# Engineering a nanobody against a HicB-like antitoxin

The starting design is a nanobody set against a HicB-like antitoxin domain-containing protein from Chroococcales.

Target: MPTLPIFFFNMITYIATIHKDKDSDYGVQFYDFPGCISAGESIEEAKMMAKEALIGHINLMVTDGDVIPTPSTLESILKDKDYQDAVAFTTVEISEAILTNENLYVKNM

Starting nanobody: QVQLVESGGGPVEAGGSLRLSCAASGRTDGIYFMAWFRQAPGKEREFLSVLSWRDGRTSIADSVKGRFTMSRDPAKITVYLQMNGLKPEDTAVYYCAALEEKSHRLPWRAENYADWGQGTQVTVSS

Structure prediction before any mutation:
């Protein structure tokens, strides 16, 4: 059974906020990724869908050549009144290698 | 600036269907979200649906879930609202909105939008 060295996987953690407005499902937004949303019929579904949404969004950003933002802290996010009524938060971990695909290509050449 | 033009409204009998369109023009390269809202007489604007432009994901309000579907044509910079099973309580002016600035704003909140269409009337008779 092959094993991979875990110290090669640097992880970056982003925060998803989960909101329940009167007219919506549990809506999900990533503060650091304007335009990255998802939803779920429950908080647990919203948390699961948040990871899928972020991975897909980041892949499109990398394809487009966009810079991936550094994570904001929960403290800084909560300074924004739009986010102060979130009903839940969840974290999504992303491998740093996927975020620096262009740099990995240059280094291996 | 972004210009938004809604179309496809009109009278319809209860149980019927309509497809609304909203075409965006002008400086469209910065659009992050496009959304549908509606406003019935004497009421505040109600969120219906939002689409994230980069990935095409949508979110829809509970009140219309299962009856309304949002979609887009990226080549035409156009979003659609397919409305099925229409009821008299769906009678309202339907508005398209766009959020074009890099923004942390939550897209299901009408007060966060600066760019709006003129609206299209939907009237559902019993």
């Amino acid at each position: 059974m092959p094993t991979l060295p875990i110290f090669f996987f640097n992880m970056i953690t982003y925060i998803a906020t989960i909101h329940k407005d009167k007219d919506s499902d549990y809506g999900v937004q990533f503060y650091d990724f304007p335009g990255c949303i998802s939803a779920g019929e429950s908080i647990e579904e919203a948390k699961m869908m948040a990871k899928e949404a972020l991975i897909g969004h980041i892949n499109l950003m990398v394809t487009d050549g966009d810079v991936i933002p550094t994570p904001s802290t929960l403290e800084s996010i909560l300074k924004d009144k739009d986010y102060q009524d979130a009903v839940a938060f969840t974290t999504v971990e992303i491998s740093e290698a996927i975020l620096t695909n262009e740099n990995l290509y240059v280094k291996n050449m | 600036q972004v210009q938004l033009v809604e179309s496809g409204g009109g009278p319809v009998e209860a149980g019927g269907s309509l497809r609304l369109s909203c075409a965006a023009s002008g400086r469209t390269d910065g659009i992050y979200f496009m959304a549908w809202f509606r406003q019935a007489p004497g009421k505040e604007r109600e969120f219906l649906s939002v689409l994230s432009w980069r990935d095409g994901r949508t979110s829809i309000a509970d009140s219309v879930k299962g009856r309304f579907t949002m979609s887009r044509d990226p080549a035409k910079i156009t979003v659609y609202l397919q409305m099925n099973g229409l009821k008299p309580e769906d009678t309202a002016v339907y508005y398209c909105a766009a959020l074009e600035e890099k923004s942390h704003r939550l897209p299901w909140r009408a007060e966060n939008y600066a760019d709006w269409g003129q609206g299209t009337q939907v009237t559902v008779s019993s």

Residues are numbered sequentially along each chain. All structures and binding changes come from a model's predictions, not from measurement.

The nanobody's CDR3 covers target strand residues His19 and Gln29, while its Arg105 and Arg109 form salt bridges with a cluster of aspartates around target Asp82. In CDR2, Arg54 lies along the target helix bearing His57, Leu60 and Met61. CDR1 rests on target Pro34, Gly35 and Ile37.

Each trial modifies the template, the best design so far, which is replaced only when a variant outperforms it.

## Trial 1

Mutating serine 52 to aspartate and arginine 57 to serine reduces predicted binding. Ser52 hydrogen-bonds to the backbone of target Gly35 and touches Ile37, whereas aspartate only grazes the surface. Ser57 gives up arginine's contact with target Ala53. Either change could loosen CDR2.

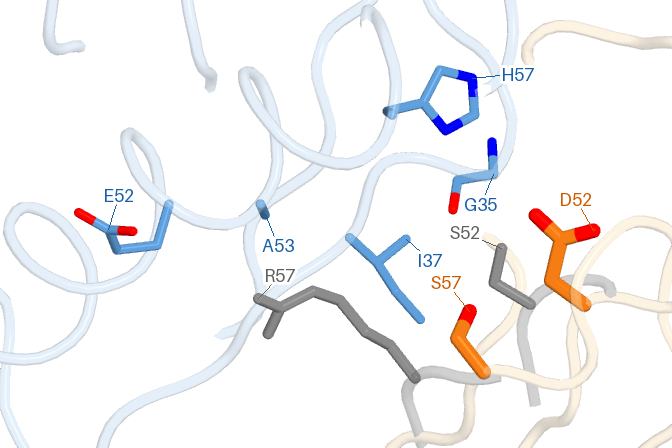
Serine 52 to aspartate and arginine 57 to serine near target Gly35, Ile37 and Ala53, with old side chains gray, new ones orange and target residues blue. Only one of the repeated predictions is pictured each time, with dashes for its possible hydrogen bonds; the text follows the consensus of the predictions, so the two can differ.

## Trial 2

With aspartate 55 to histidine and leucine 106 to tyrosine, the nanobody is predicted to bind far more weakly. His55 touches target His57 without aspartate's hydrogen bond. Leu106 nestles among target His19, Gln29, Asp82 and Tyr83, but tyrosine retains only His19, and the pose shifts. The ring may be too bulky here.

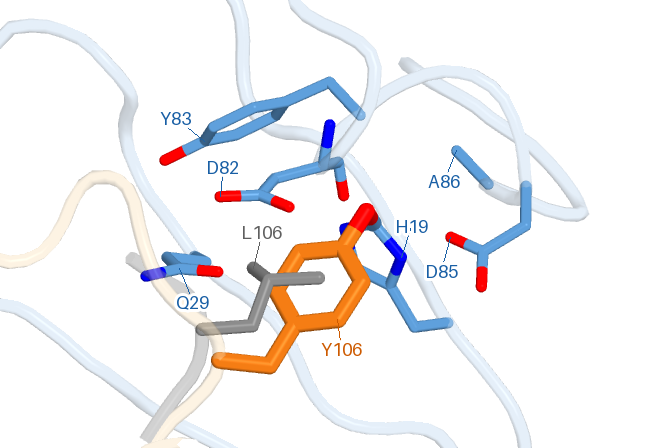
Leucine 106 to tyrosine, with target His19, Gln29, Asp82 and Tyr83.

## Trial 3

Changing aspartate 55 to glutamine and asparagine 112 to arginine is predicted to be damaging. Gln55 trades the hydrogen bond to target His57 for one to the Ile37 backbone. Arg112 turns a hydrogen bond with target Asp82 into a salt bridge, but binder Leu106 loses its hold on Gln29, Asp82 and Tyr83, which may outweigh that gain.

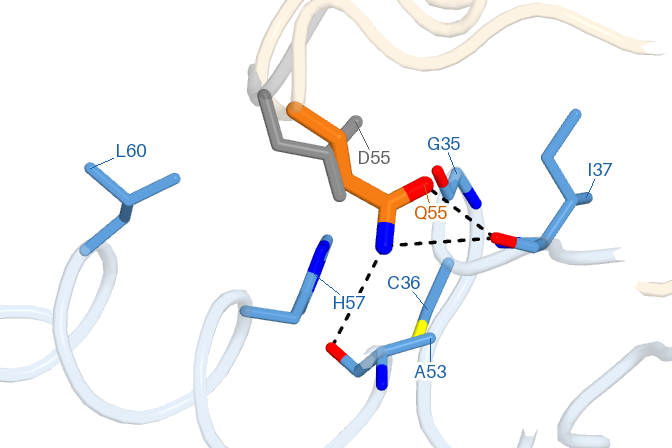
Aspartate 55 to glutamine, with target Cys36, Ile37 and His57.

## Trial 4

The combination of aspartate 55 to tryptophan and leucine 106 to tyrosine underperforms badly in silico. The model cannot place this variant reliably, so its contacts cannot be interpreted. Tyr106 is shared with trial 2, making it a suspect, although it is never tested alone.

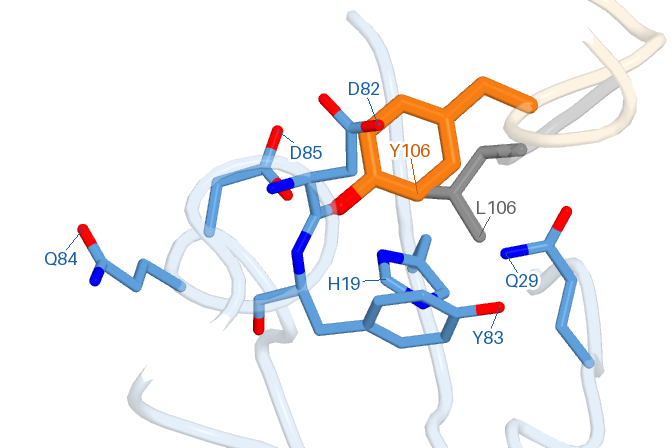
Leucine 106 to tyrosine, with target His19, Gln29 and Asp82 to Asp85.

## Trial 5

After mutation of tyrosine 32 to leucine and leucine 106 to valine, predicted binding is essentially unchanged. Leu32 still rests on target Pro34 and adds Gly35. Val106 loses target His19 but preserves the packing on Gln29, Asp82 and Tyr83 and the backbone hydrogen bond to Asp82. A compact aliphatic side chain appears sufficient.

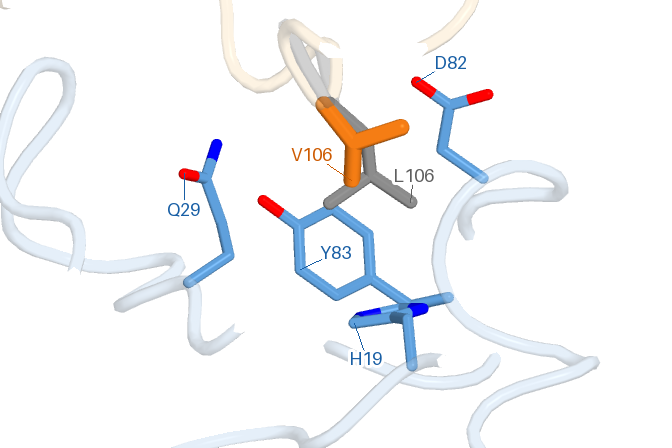
Leucine 106 to valine, with target His19, Gln29, Asp82 and Tyr83.

## Trial 6

Phenylalanine 33 to alanine, together with serine 103 to valine, is predicted to be tolerated. Alanine abandons the ring's contacts with target Gly35 and Ile37, though binder Val50 now meets Ile37, perhaps compensating. Val103, like serine, only brushes target Pro34.

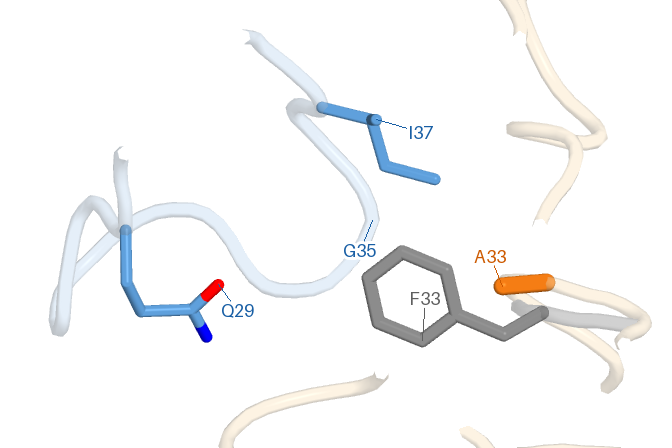
Phenylalanine 33 to alanine, with target Gln29, Gly35 and Ile37.

## Trial 7

The mutations arginine 105 to glycine and leucine 106 to arginine are predicted to destabilize the complex. Glycine forfeits the salt bridges to target Asp80 and Asp82. Arg106 gains bonds to target His19 and Asp85 but leaves Asp82 and Tyr83, and binder Arg109 also releases Asp82. Where the positive charge sits seems to matter.

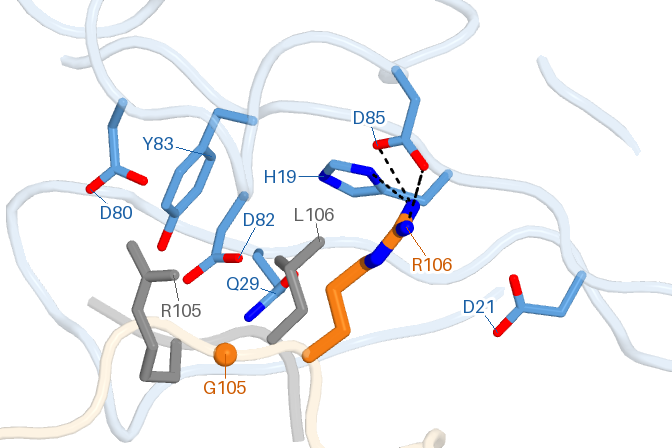
Arginine 105 to glycine and leucine 106 to arginine, with target His19, Asp80, Asp82 and Asp85.

## Trial 8

Changing valine 50 to tryptophan and arginine 54 to lysine sharply reduces predicted binding. Lys54 keeps the salt bridges to target Asp64 and Asp66, losing only the Leu60 contact. Trp50 presses on target Ile37 and Ser38, where valine scarcely reaches, and binder Ser52 leaves Ile37. Crowding by tryptophan is a plausible cause.

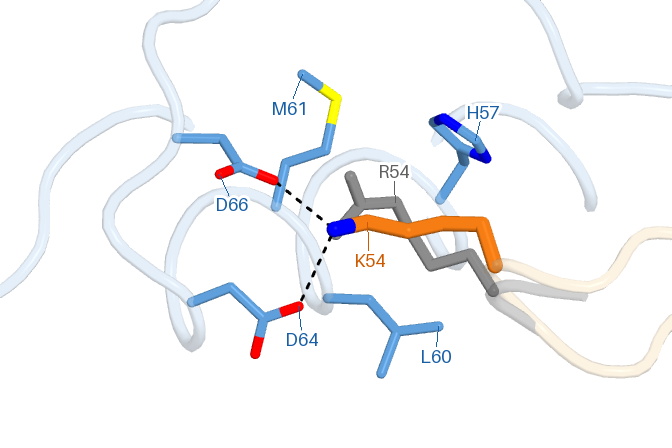
Arginine 54 to lysine, with target His57, Leu60, Met61, Asp64 and Asp66.

## Trial 9

A variant carrying histidine 104 to leucine and arginine 105 to leucine is predicted to bind much more weakly. Leu104 lies against target Tyr31, Pro34 and Tyr83, but cannot reproduce histidine's hydrogen bond to the Tyr31 backbone. Leu105 cannot pair with target Asp80 or Asp82, and binder Leu106 slips off Asp82 and Tyr83. This surface apparently needs polar partners.

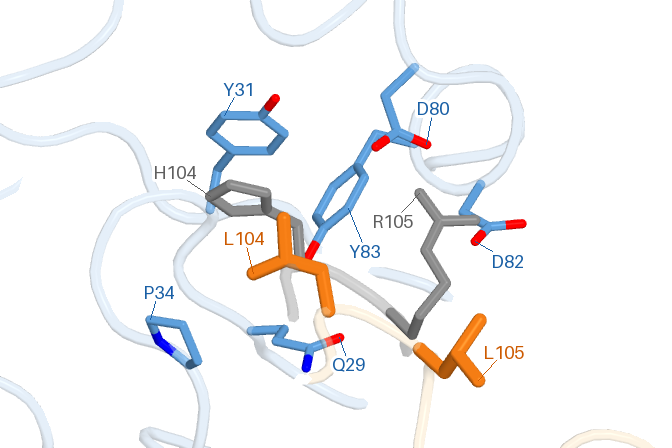
Histidine 104 and arginine 105, each to leucine, with target Tyr31, Asp80, Asp82 and Tyr83.

## Trial 10

Phenylalanine 33 to leucine with arginine 105 to tyrosine is predicted to be severely damaging. Leu33 preserves the contacts with target Gly35 and Ile37. Tyr105 keeps only the backbone bond to target Gln29, and binder Leu106, Arg109 and Asn112 lose their hydrogen bonds to Asp82. Removing the charge at 105 is the likelier cause.

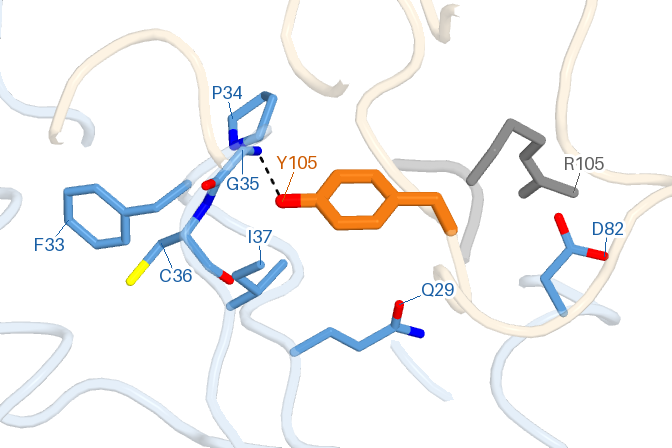
Arginine 105 to tyrosine, with target Gln29, Ile37 and Asp82.

## Trial 11

Mutating arginine 54 to methionine and proline 107 to tyrosine is predicted to destabilize the complex greatly. Uncharged Met54 touches only target His57, giving up Leu60, Met61 and both salt bridges. Tyr107 reaches target Ile37 and Ser38, but binder Leu106 and Arg109 lose their bonds to Asp82, possibly because proline helps shape the loop.

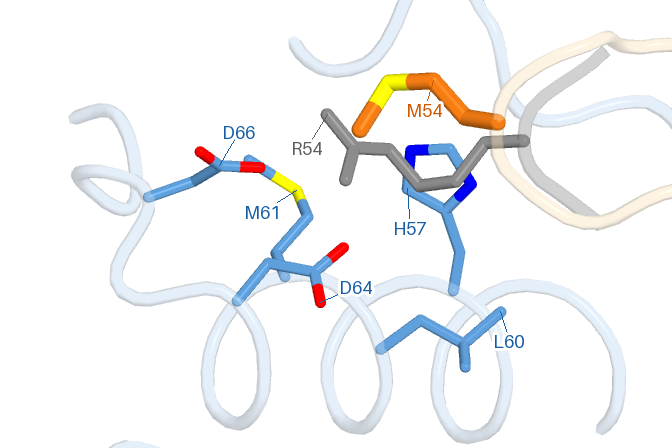
Arginine 54 to methionine, with target His57, Leu60, Met61, Asp64 and Asp66.

## Trial 12

The pairing of glutamate 100 to glutamine and histidine 104 to phenylalanine underperforms in silico. Neither residue at 100 makes a lasting target contact. Phe104 fits against target Tyr31, Pro34 and Tyr83 but, like leucine, lacks a donor for the Tyr31 backbone. Binder Leu106 and Arg109 again lose bonds to target Asp82.

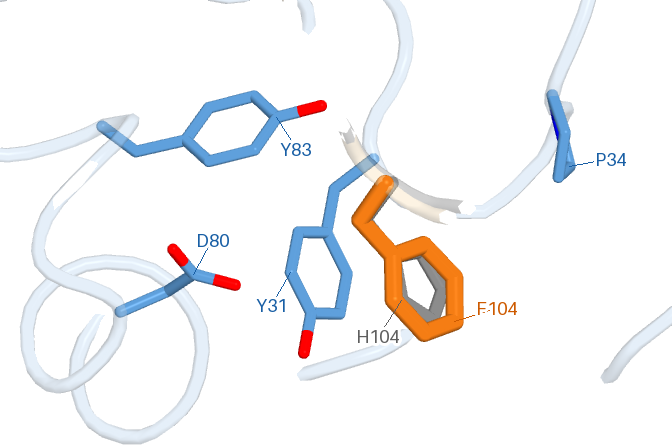
Histidine 104 to phenylalanine, with target Tyr31, Pro34 and Tyr83.

## Trial 13

With serine 59 to alanine and arginine 109 to tyrosine, predicted binding is reduced. Position 59 stays at the margin of the interface. Arg109 forms salt bridges with target Asp21, Asp82 and Asp85, whereas neutral tyrosine merely skims the last two, which probably explains the decline.

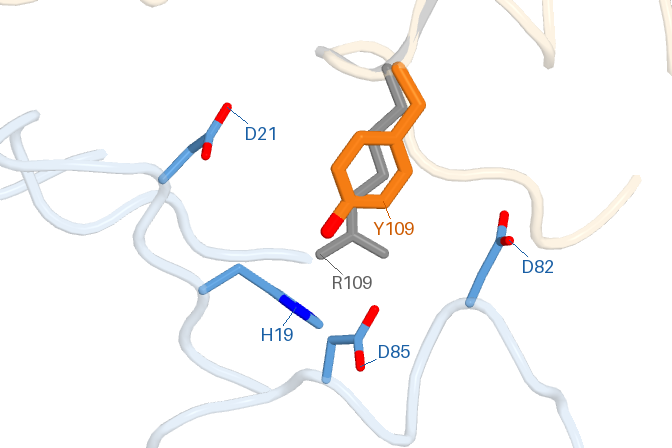
Arginine 109 to tyrosine, with target Asp21, Asp82 and Asp85.

## Trial 14

A variant carrying arginine 54 to lysine and aspartate 55 to tyrosine is predicted to bind more tightly, and becomes the template. Lys54 retains only the salt bridge to target Asp66. Tyr55, in place of aspartate's hydrogen bond to target His57, spreads over His57, Leu60, Met61 and Asp64 and hydrogen-bonds to Asp66. Its ring seems to take over arginine's packing on the helix, with the hydroxyl suiting the acidic edge. Lys54 also appears in trial 8, so its effect may depend on its neighbors.

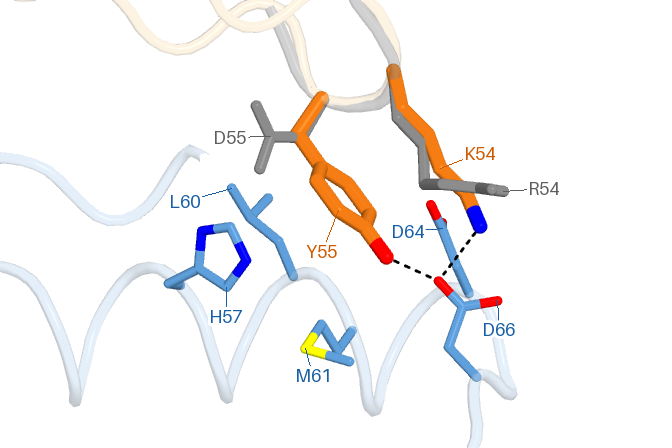
Arginine 54 to lysine and aspartate 55 to tyrosine near target His57, Leu60, Met61 and Asp66, with the old binder superimposed on the new pose.

## Trial 15

Changing tyrosine 32 to isoleucine and tryptophan 108 to leucine greatly reduces predicted binding, so the template stays. Ile32 still touches target Pro34 but loses the hydrogen bond to its backbone. Trp108 covers target His19, Gly27, Val28 and Gln29 and hydrogen-bonds to Asp21, while leucine hardly reaches Gly27. Since an aliphatic residue at 32 is tolerated in trial 5, the missing indole probably matters more.

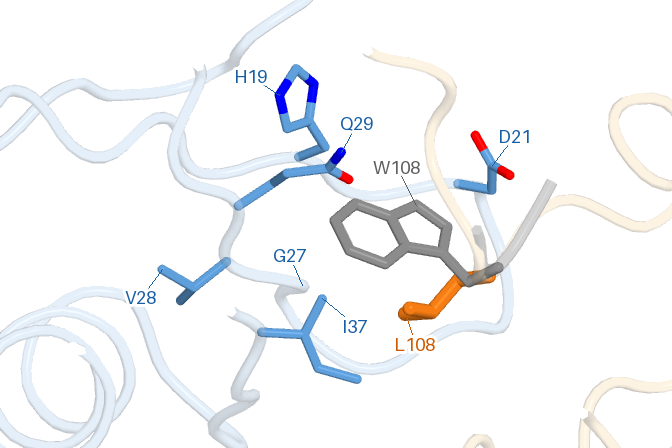
Tryptophan 108 to leucine, with target His19, Asp21, Gly27, Val28 and Gln29.

## Trial 16

Serine 103 to glycine with histidine 104 to arginine is predicted to be advantageous, and both mutations are carried forward. Gly103 remains peripheral. Arg104 preserves histidine's hydrogen bonds, including that to the target Tyr31 backbone, and exchanges packing on Pro34 for Tyr83. Positive charge may suit this acidic region, and glycine may ease the loop's fit, but the contacts do not separate their contributions.

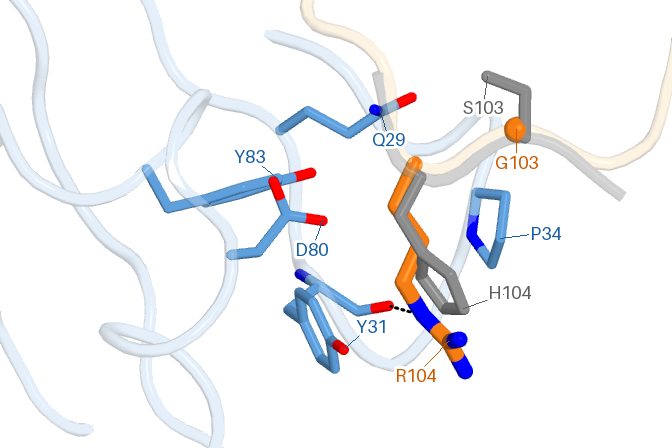
Serine 103 to glycine and histidine 104 to arginine, with target Gln29, Tyr31, Pro34 and Tyr83.

## The final design

The best design comes from trial 16 and carries Lys54, Tyr55, Gly103 and Arg104. It has a confidently modelled interface and is predicted to bind far more tightly than the start.

Final nanobody: QVQLVESGGGPVEAGGSLRLSCAASGRTDGIYFMAWFRQAPGKEREFLSVLSWKYGRTSIADSVKGRFTMSRDPAKITVYLQMNGLKPEDTAVYYCAALEEKGRRLPWRAENYADWGQGTQVTVSS

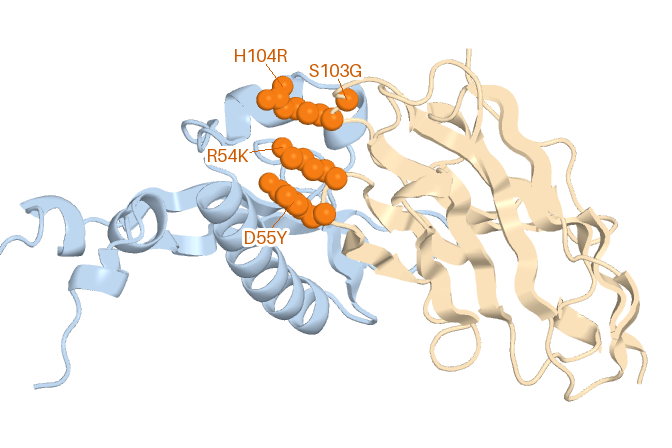
The final complex, with the target pale blue, the nanobody pale orange and the side chains that differ from the start as orange spheres.

## What the target wants

The predictions favor a positively charged CDR3 anchored on target Asp82 and nearby aspartates, with arginines at binder positions 105 and 109. Position 104 appears to need a donor for the target Tyr31 backbone, and 106 a compact aliphatic residue. Trp108 suits the strands around target Gly27. In CDR2, the favored pair is Lys54 and Tyr55, which covers target His57, Leu60 and Met61 and engages Asp66.

Binder positions 32, 33 and 103 look more permissive. The predictions discourage large rings at 50, 106 and 107, neutral residues at 54, 105 and 109, and changes that loosen CDR3 from target Asp82. Because every mutation is tested in a pair, these individual preferences remain inferences.